Nanobody variants against pyridoxamine 5'-phosphate oxidase

An arginine projecting from a helix marks the site addressed here on pyridoxamine 5'-phosphate oxidase from Streptomycetaceae. Leucines and alanines surround it, and neighbouring strands extend the surface. The binder is a 116-residue nanobody. All structures and changes in binding described below are computed, not measured.

Target sequence: MSTTDSHPGPPGGPRGTIGPSPASRSEATIDAMKPDQIPSADTSPLDERQCLRLLAATRVGRVVYTVGALPAVLPTRYRLDADGSVLLSAAAGSELVRAVSGALVAFEAGEVSESDGSGWSVTVLGRADVTEARTPHEPAGLRRPGQVCIRIHAELVTGRLLPNAGAGRP

Starting binder: QLQLVESGGGLVQAGGSMRLSCAASGTISDAIVGWHRQAPGKQRELVAKIFKSFTKYDDSVKGRFTISRDNTKNTVYLQMNSLKVEDTAVYYCAAIEVDDKRRTYWGQGTQVTVSS

Backbone model:
């Protein structure tokens, strides 16, 4: 009969987003290129209509783009156009405008509830164009000189719903 | 056109509880539904919102108010506990649709009065 008296350490917390055992580590590099191929047991997919509804109800997100082969993330205010495009305002000579013009970029908006950890995230992937015609409805007195409109076309729209953290955790 | 009807308001003493209901004329299971309030002389402010399992609360009501929904009744609730005089306002239910017209639908509101 075993006489073991174990004193487990107080590691407590599941910092357990650590990957699987070393014997299975090779699978971690597969499928990183697909937008929704890295599912989490903690999230569920949203359809495009739900994604557009969330984007229309939110006013701040972030542009994900490339500068000199490096990723960049810039928070910004936006509007959703009737065709699902994301509209941004930026300074005409800015690094953002130069980097995104004609390029494939991503735009993400999301919210997280601090009270229960629930949340959502929506990503729009598409080509970005620079125009001036898309901002004529801004009040003239509030328009900053030298601003242009960046339009991110909604070529792929994906979203995830993050359930509350308390529902599944001991 | 979606119609929203609030009910459950009234007079309550500070420290008391009250539950507001927002009944929808159509399915709201995929809508963003929010409770807003407007005190006399103040701007309307968001109190709480719900979308599927996502909920979010204004800091002034966290821990006291709970938003929930019953999809079988197309109804969203606001349970208000530990009420304060500062919670006195007209409470409005709102639902957000994304369509060509980008409409928000509002109810007529229900008065909540918290007496000291």
């Amino acid at each position: 009969m075993s006489t073991t008296d174990s004193h487990p350490g107080p590691p407590g917390g599941p910092r357990g987003t650590i990957g699987p055992s070393p014997a299975s580590r090779s699978e971690a590099t597969i499928d990183a290129m697909k937008p929704d191929q890295i599912p989490s047991a903690d999230t569920s997919p949203l359809d495009e209509r739900q994604c557009l509804r969330l984007l229309a109800a939110t006013r701040v997100g972030r542009v994900v783009y490339t500068v000199g082969a490096l990723p960049a993330v810039l928070p910004t205010r936006y509007r959703l156009d009737a065709d699902g495009s994301v509209l941004l305002s930026a300074a005409a000579g800015s690094e953002l405008v130069r980097a995104v013009s004609g390029a494939l970029v991503a735009f993400e908006a999301g919210e997280v509830s601090e009270s229960d950890g629930s949340g959502w995230s929506v990503t729009v992937l598409g080509r970005a164009d620079v125009t001036e015609a898309r901002t004529p409805h801004e009040p003239a007195g509030l328009r900053r000189p030298g601003q242009v409109c960046i339009r991110i076309h909604a070529e792929l729209v994906t979203g995830r719903l993050l359930p509350n953290a308390g529902a599944g955790r001991p | 056109q979606l119609q929203l009807v609030e009910s459950g308001g009234g007079l309550v003493q500070a420290g008391g509880s009250m539950r507001l209901s927002c009944a929808a004329s159509g399915t709201i299971s995929d809508a963003i539904v929010g409770w807003h309030r407007q005190a006399p002389g103040k701007q309307r402010e968001l109190v709480a919102k719900i979308f599927k399992s996502f909920t979010k609360y204004d800091d002034s009501v966290k821990g006291r108010f709970t938003i929930s929904r019953d999809n079988t009744k197309n109804t969203v609730y606001l349970q208000m506990n530990s009420l304060k005089v500062e919670d006195t306002a007209v409470y409005y239910c709102a639902a957000i649709e994304v369509d060509d017209k980008r409409r928000t639908y509002w109810g007529q509101g229900t008065q909540v009065t918290v007496s000291s």

Residues are numbered sequentially along each chain, not by an antibody scheme. The arginine, target Arg53, initially meets binder Asp30 and Ile32 in CDR1 and Glu97 and Val98 in CDR3, while CDR2 spans the helix and the strands bearing target Glu111 and Trp120. Each step mutates the incumbent, the best design so far.

Step 1. F54Q replaces a CDR2 ring that lies against target Glu111, Val112, Ser113, Ser118, Gly119 and Trp120, while I96W enlarges a CDR3 residue that grazes target Arg53 and Ala57. The model says the pair greatly weakens the interface, and the incumbent stays. The variant cannot be placed reliably on the target. Loss of the ring's broad packing is a plausible cause, but this step does not separate the mutations.

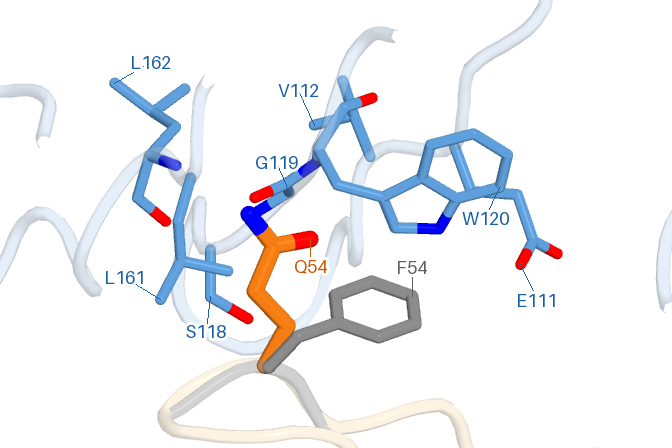
F54Q overlaid on the earlier pose, with the old side chain gray, the new one orange and target residues, including Glu111, Gly119 and Trp120, blue. Throughout, dashed lines are the polar contacts of just the one model drawn; a bond that most other predictions lack is treated as absent in the text.

Step 2. I32V trims a CDR1 side chain resting on target Arg53 and Leu54. The resulting binder is predicted to outperform the incumbent and replaces it. Val32 keeps both contacts, although binder Thr55 and Arg102 each lose a hydrogen bond and Val98 leaves target Ala56. The smaller residue may fit the helix more easily, but the contacts do not explain the gain.

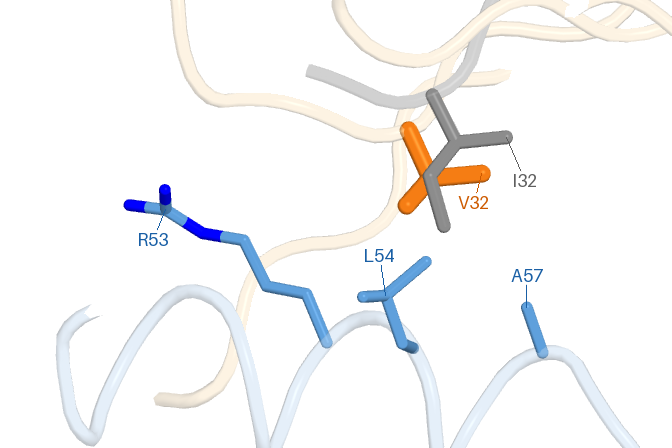
I32V beside target Arg53, Leu54 and Ala57.

Step 3. A31S adds a hydroxyl to a CDR1 residue in marginal contact with target Arg53. For predicted binding, the mutation is beneficial, and it is carried forward with I32V. Ser31 remains just as peripheral, so no new contact accounts for the improvement.

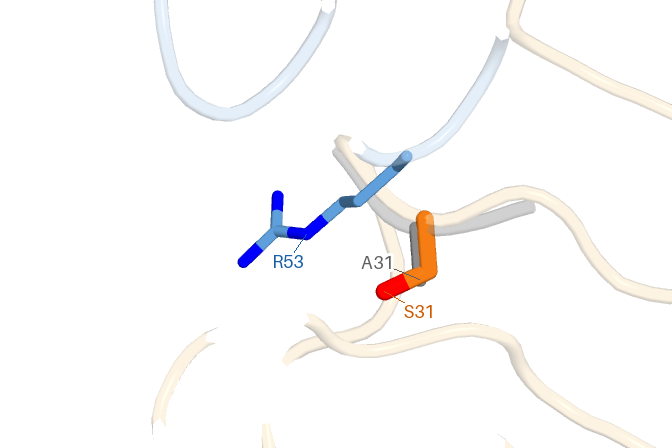
A31S beside target Arg53.

Step 4. E97R reverses the charge of the CDR3 residue that forms a salt bridge with target Arg53. The modelled interface is much weaker, and Glu97 is retained. No dependable pose emerges. The mutation probably exchanges an attraction for repulsion between two arginines.

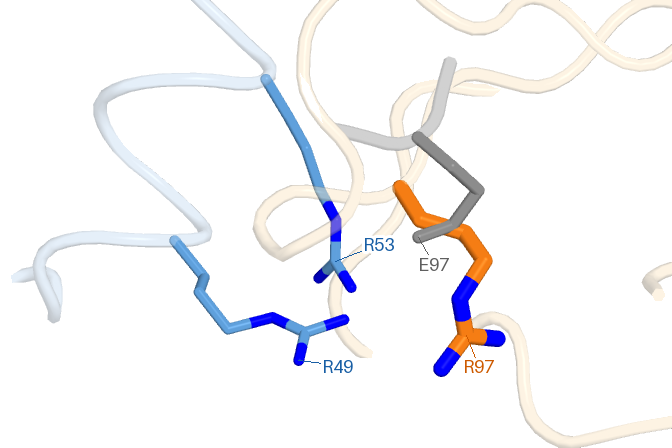
E97R overlaid on the earlier pose, near target Arg49 and Arg53.

Step 5. D30Y and I96Q are introduced together. Binder Asp30 lies against target Gln50, hydrogen-bonds to it and makes a backbone hydrogen bond with target Arg53, while binder Ile96 now rests on target Ala56 and Ala57. The double mutant is predicted to bind far less well than the incumbent and is dropped. Its placement is uncertain. Either a bulky ring beside Gln50 or a polar amide over the alanines could be responsible.

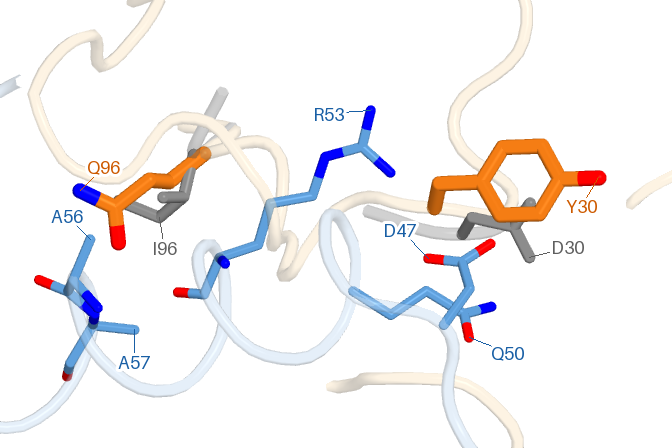
D30Y and I96Q overlaid on the earlier pose, near target Gln50, Arg53, Ala56 and Ala57.

Step 6. F54A removes the CDR2 ring from the target strands carrying Glu111 to Ser113 and Ser118 to Trp120. The computed effect on binding is very harmful, so Phe54 stays. Ala54 reaches only target Gly119, and added packing between binder Lys56 and target Glu111 does not compensate. A methyl group appears too small to cover a surface that glycine leaves open to a flat ring.

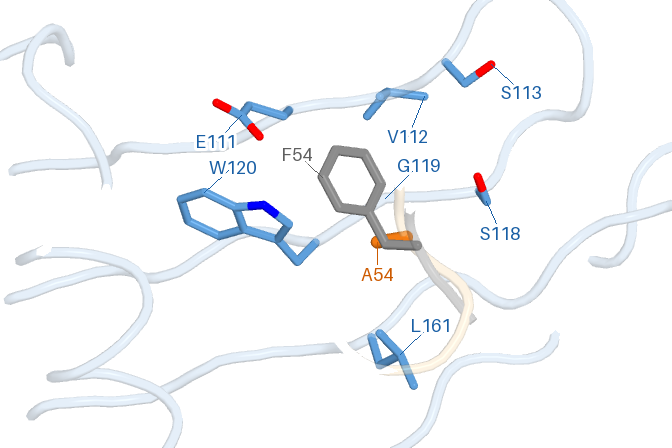
F54A among target residues including Glu111, Ser113, Gly119 and Trp120.

Step 7. D30E lengthens the CDR1 acid that engages target Gln50 and Arg53. According to the model, this weakens the interface, and the incumbent stands. Glu30 preserves both hydrogen bonds but no longer packs against Gln50, while binder Arg102 gains contact with target Leu80. Because the charge is unchanged, the shorter reach of aspartate seems to matter.

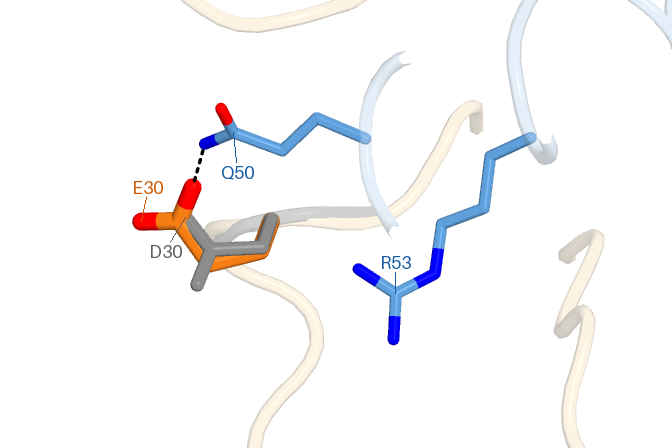
D30E near target Gln50 and Arg53, with the old binder overlaid on the new pose.

Step 8. T55Q alters a CDR2 residue that skims target Ser113 and Ser118, and D99Y alters a CDR3 residue just within reach of target Arg49. This binder falls far below the incumbent in predicted binding, and neither mutation is kept. Gln55 only brushes Ser113, whereas Tyr99 packs against Arg49 and hydrogen-bonds to it. Removing a negative charge near that arginine may outweigh the new contacts, though T55Q could also contribute.

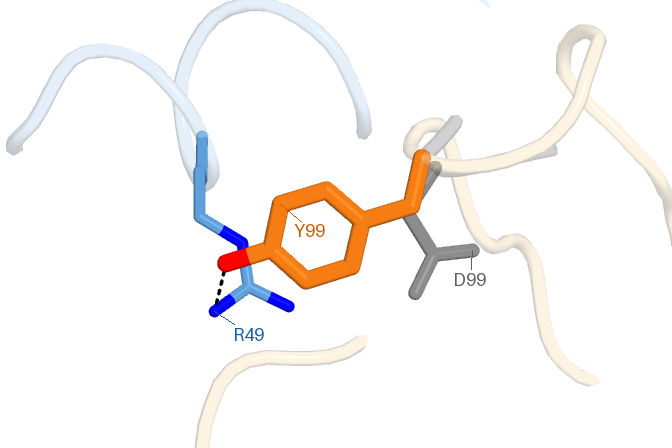
D99Y near target Arg49, with the old binder overlaid on the new pose.

Step 9. K52W puts an indole in place of a CDR2 lysine lying against target Leu161. For binding, the mutation is predicted to be strongly detrimental, and it is discarded. Trp52 keeps that contact and adds target Gln50, which leaves the loss unexplained. A rigid ring may be harder to accommodate here than a flexible, charged chain.

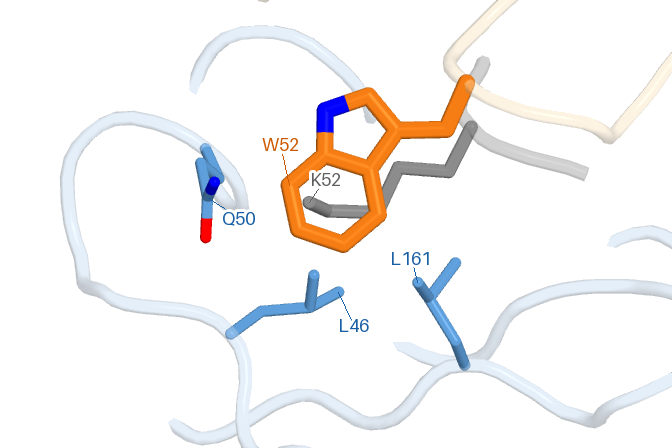
K52W beside target Leu46, Gln50 and Leu161.

Step 10. D30L replaces the CDR1 partner of target Gln50 and Arg53 with a nonpolar residue of similar shape. The model reports a greatly weakened interface, so Asp30 remains. Leu30 retains only the backbone hydrogen bond to Arg53. The likely cost is a hydrophobic group in polar surroundings, unable to hydrogen-bond to Gln50.

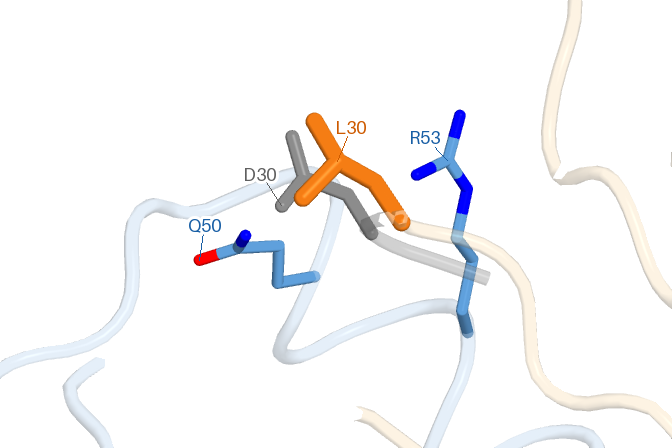
D30L beside target Gln50 and Arg53.

Step 11. D99W changes the CDR3 aspartate at the fringe of target Arg49, this time alone. The variant is expected to bind far more weakly than the incumbent and is set aside. Trp99 lies against Arg49, but the binder shifts and its Val32 loses contact with target Ala57. Together with step 8, this suggests that aromatic bulk, loss of the acid, or both are unfavorable here.

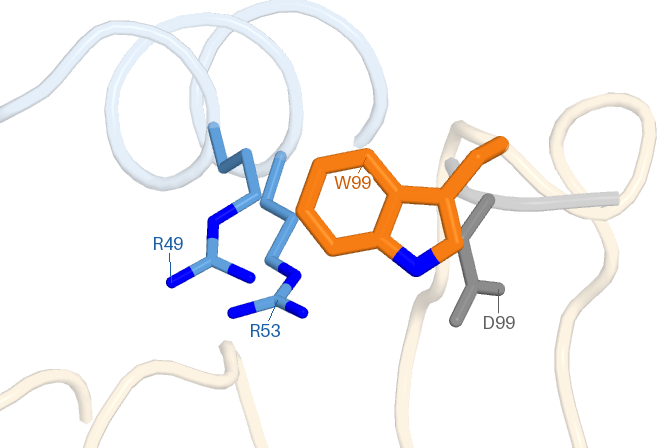
D99W beside target Arg49 and Arg53.

Step 12. D30A removes the CDR1 carboxylate bonded to target Gln50, and T55A shortens the CDR2 residue bordering target Ser113 and Ser118. The pair is harmful to computed binding and is not retained. Ala30 still contacts Gln50 and keeps the backbone bond to target Arg53, while Ala55 grazes Ser113. The missing hydrogen bond to Gln50 is a reasonable explanation, although a share for T55A cannot be excluded.

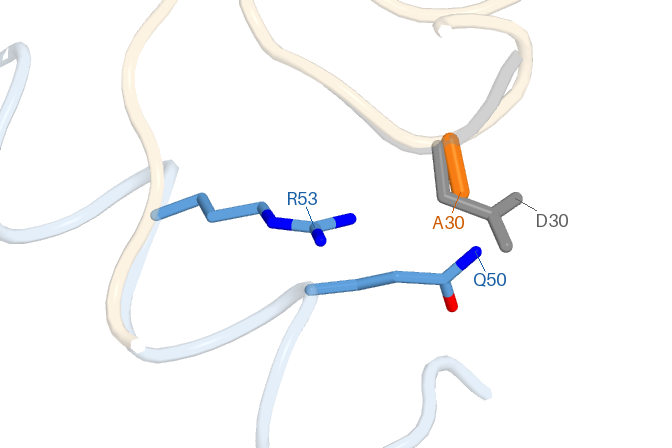
D30A beside target Gln50 and Arg53.

Step 13. I96W enlarges the CDR3 residue over target Ala56 and Ala57, and R102V replaces a CDR3 arginine that now has no persistent target contact. The model says the pair greatly strengthens the interface, and this variant becomes the incumbent. Trp96 covers the same alanines, and Val102 settles against target Leu80 and Asp81. Binder Glu97 gains a salt bridge to target Arg49, binder Lys56 packs against target Glu111, and binder Val98 trades target Arg53 for Ala82. CDR3 appears better seated, but neither mutation can be credited alone. Tryptophan's acceptance here points to F54Q as the liability in step 1, although the backgrounds differ.

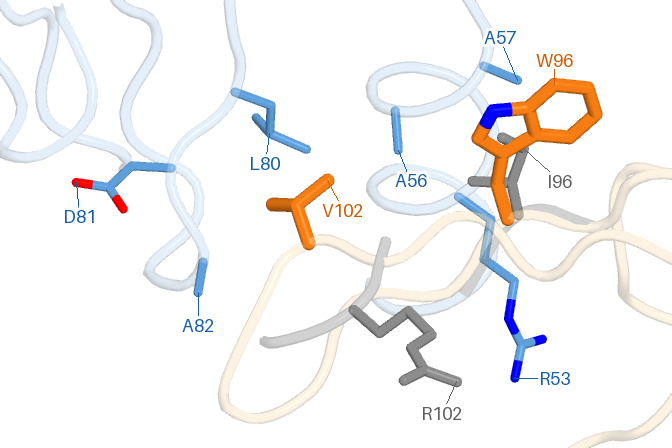
I96W and R102V near target Ala56, Ala57, Leu80 and Asp81, with the old binder overlaid on the new pose.

Step 14. S53L changes a CDR2 serine that lightly touches target Ser118 and Asn164. The binder carrying it roughly matches the incumbent in predicted binding and does not replace it. Leu53 only skims Ser118, and binder Asp30 loses its packing against target Gln50. The mutated position probably lies too near the edge to contribute much.

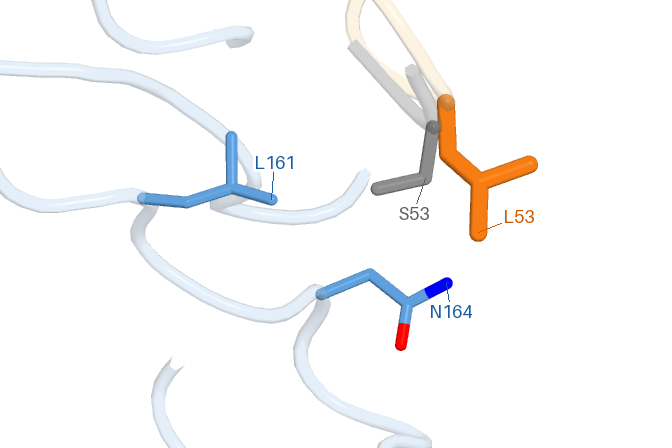
S53L near target Leu161 and Asn164.

Step 15. F51S substitutes a small polar residue for the CDR2 ring nestled among target Leu46, Gln50, Leu54 and Leu161. The predicted effect on binding is severely harmful, and Phe51 is kept. The model finds no reliable arrangement for the complex. Serine presumably leaves this largely hydrophobic patch unfilled.

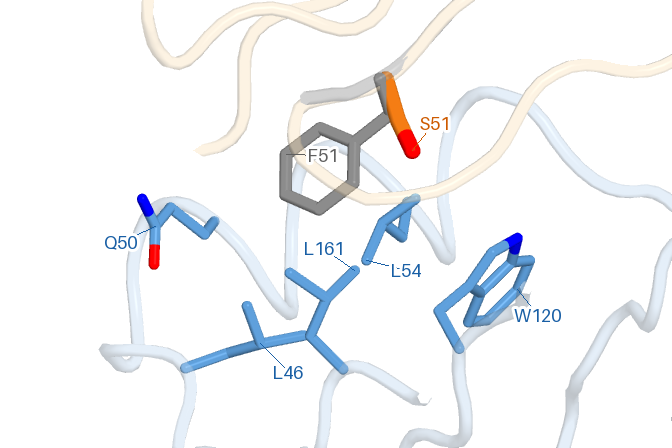
F51S overlaid on the earlier pose, among target Leu46, Gln50, Leu54, Trp120 and Leu161.

The best design in the series is that of step 13. It carries A31S, I32V, I96W and R102V, has a confidently modelled interface and ranks far above the start in predicted binding.

Final binder: QLQLVESGGGLVQAGGSMRLSCAASGTISDSVVGWHRQAPGKQRELVAKIFKSFTKYDDSVKGRFTISRDNTKNTVYLQMNSLKVEDTAVYYCAAWEVDDKVRTYWGQGTQVTVSS

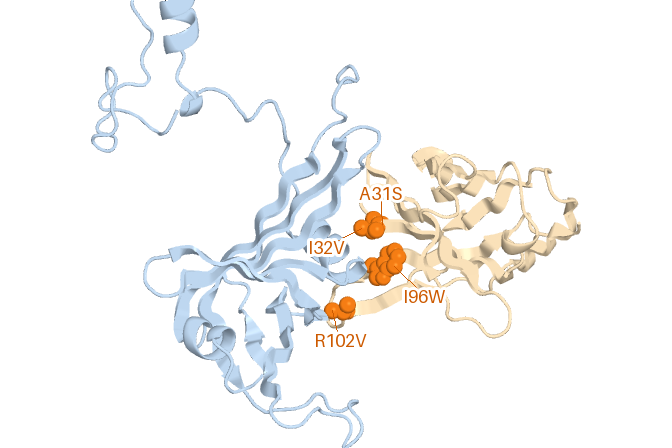
The final complex, with the target pale blue, the binder pale orange and the side chains that differ from the start as orange spheres.

Against this target, the predictions favor two aromatic anchors in CDR2: Phe51 among the target's leucines and Phe54 across the strands around target Gly119. They also favor acids facing the helix, with binder Asp30 bonded to target Gln50 and binder Glu97 paired with target Arg49 and Arg53. Binder Lys49 and Lys56 complement target Glu111, though neither is varied. In CDR1, valine is preferred to isoleucine at position 32, and serine to alanine at position 31. In CDR3, Trp96 over the target's helical alanines and Val102 against target Leu80 and Asp81 are favored as a pair.

The predictions disfavor shrinking either anchor, reversing the charge of binder Glu97, and making binder Asp30 longer or nonpolar. They also weigh against large aromatics at binder positions 52 and 99, where added contact with the target accompanies much weaker predicted binding.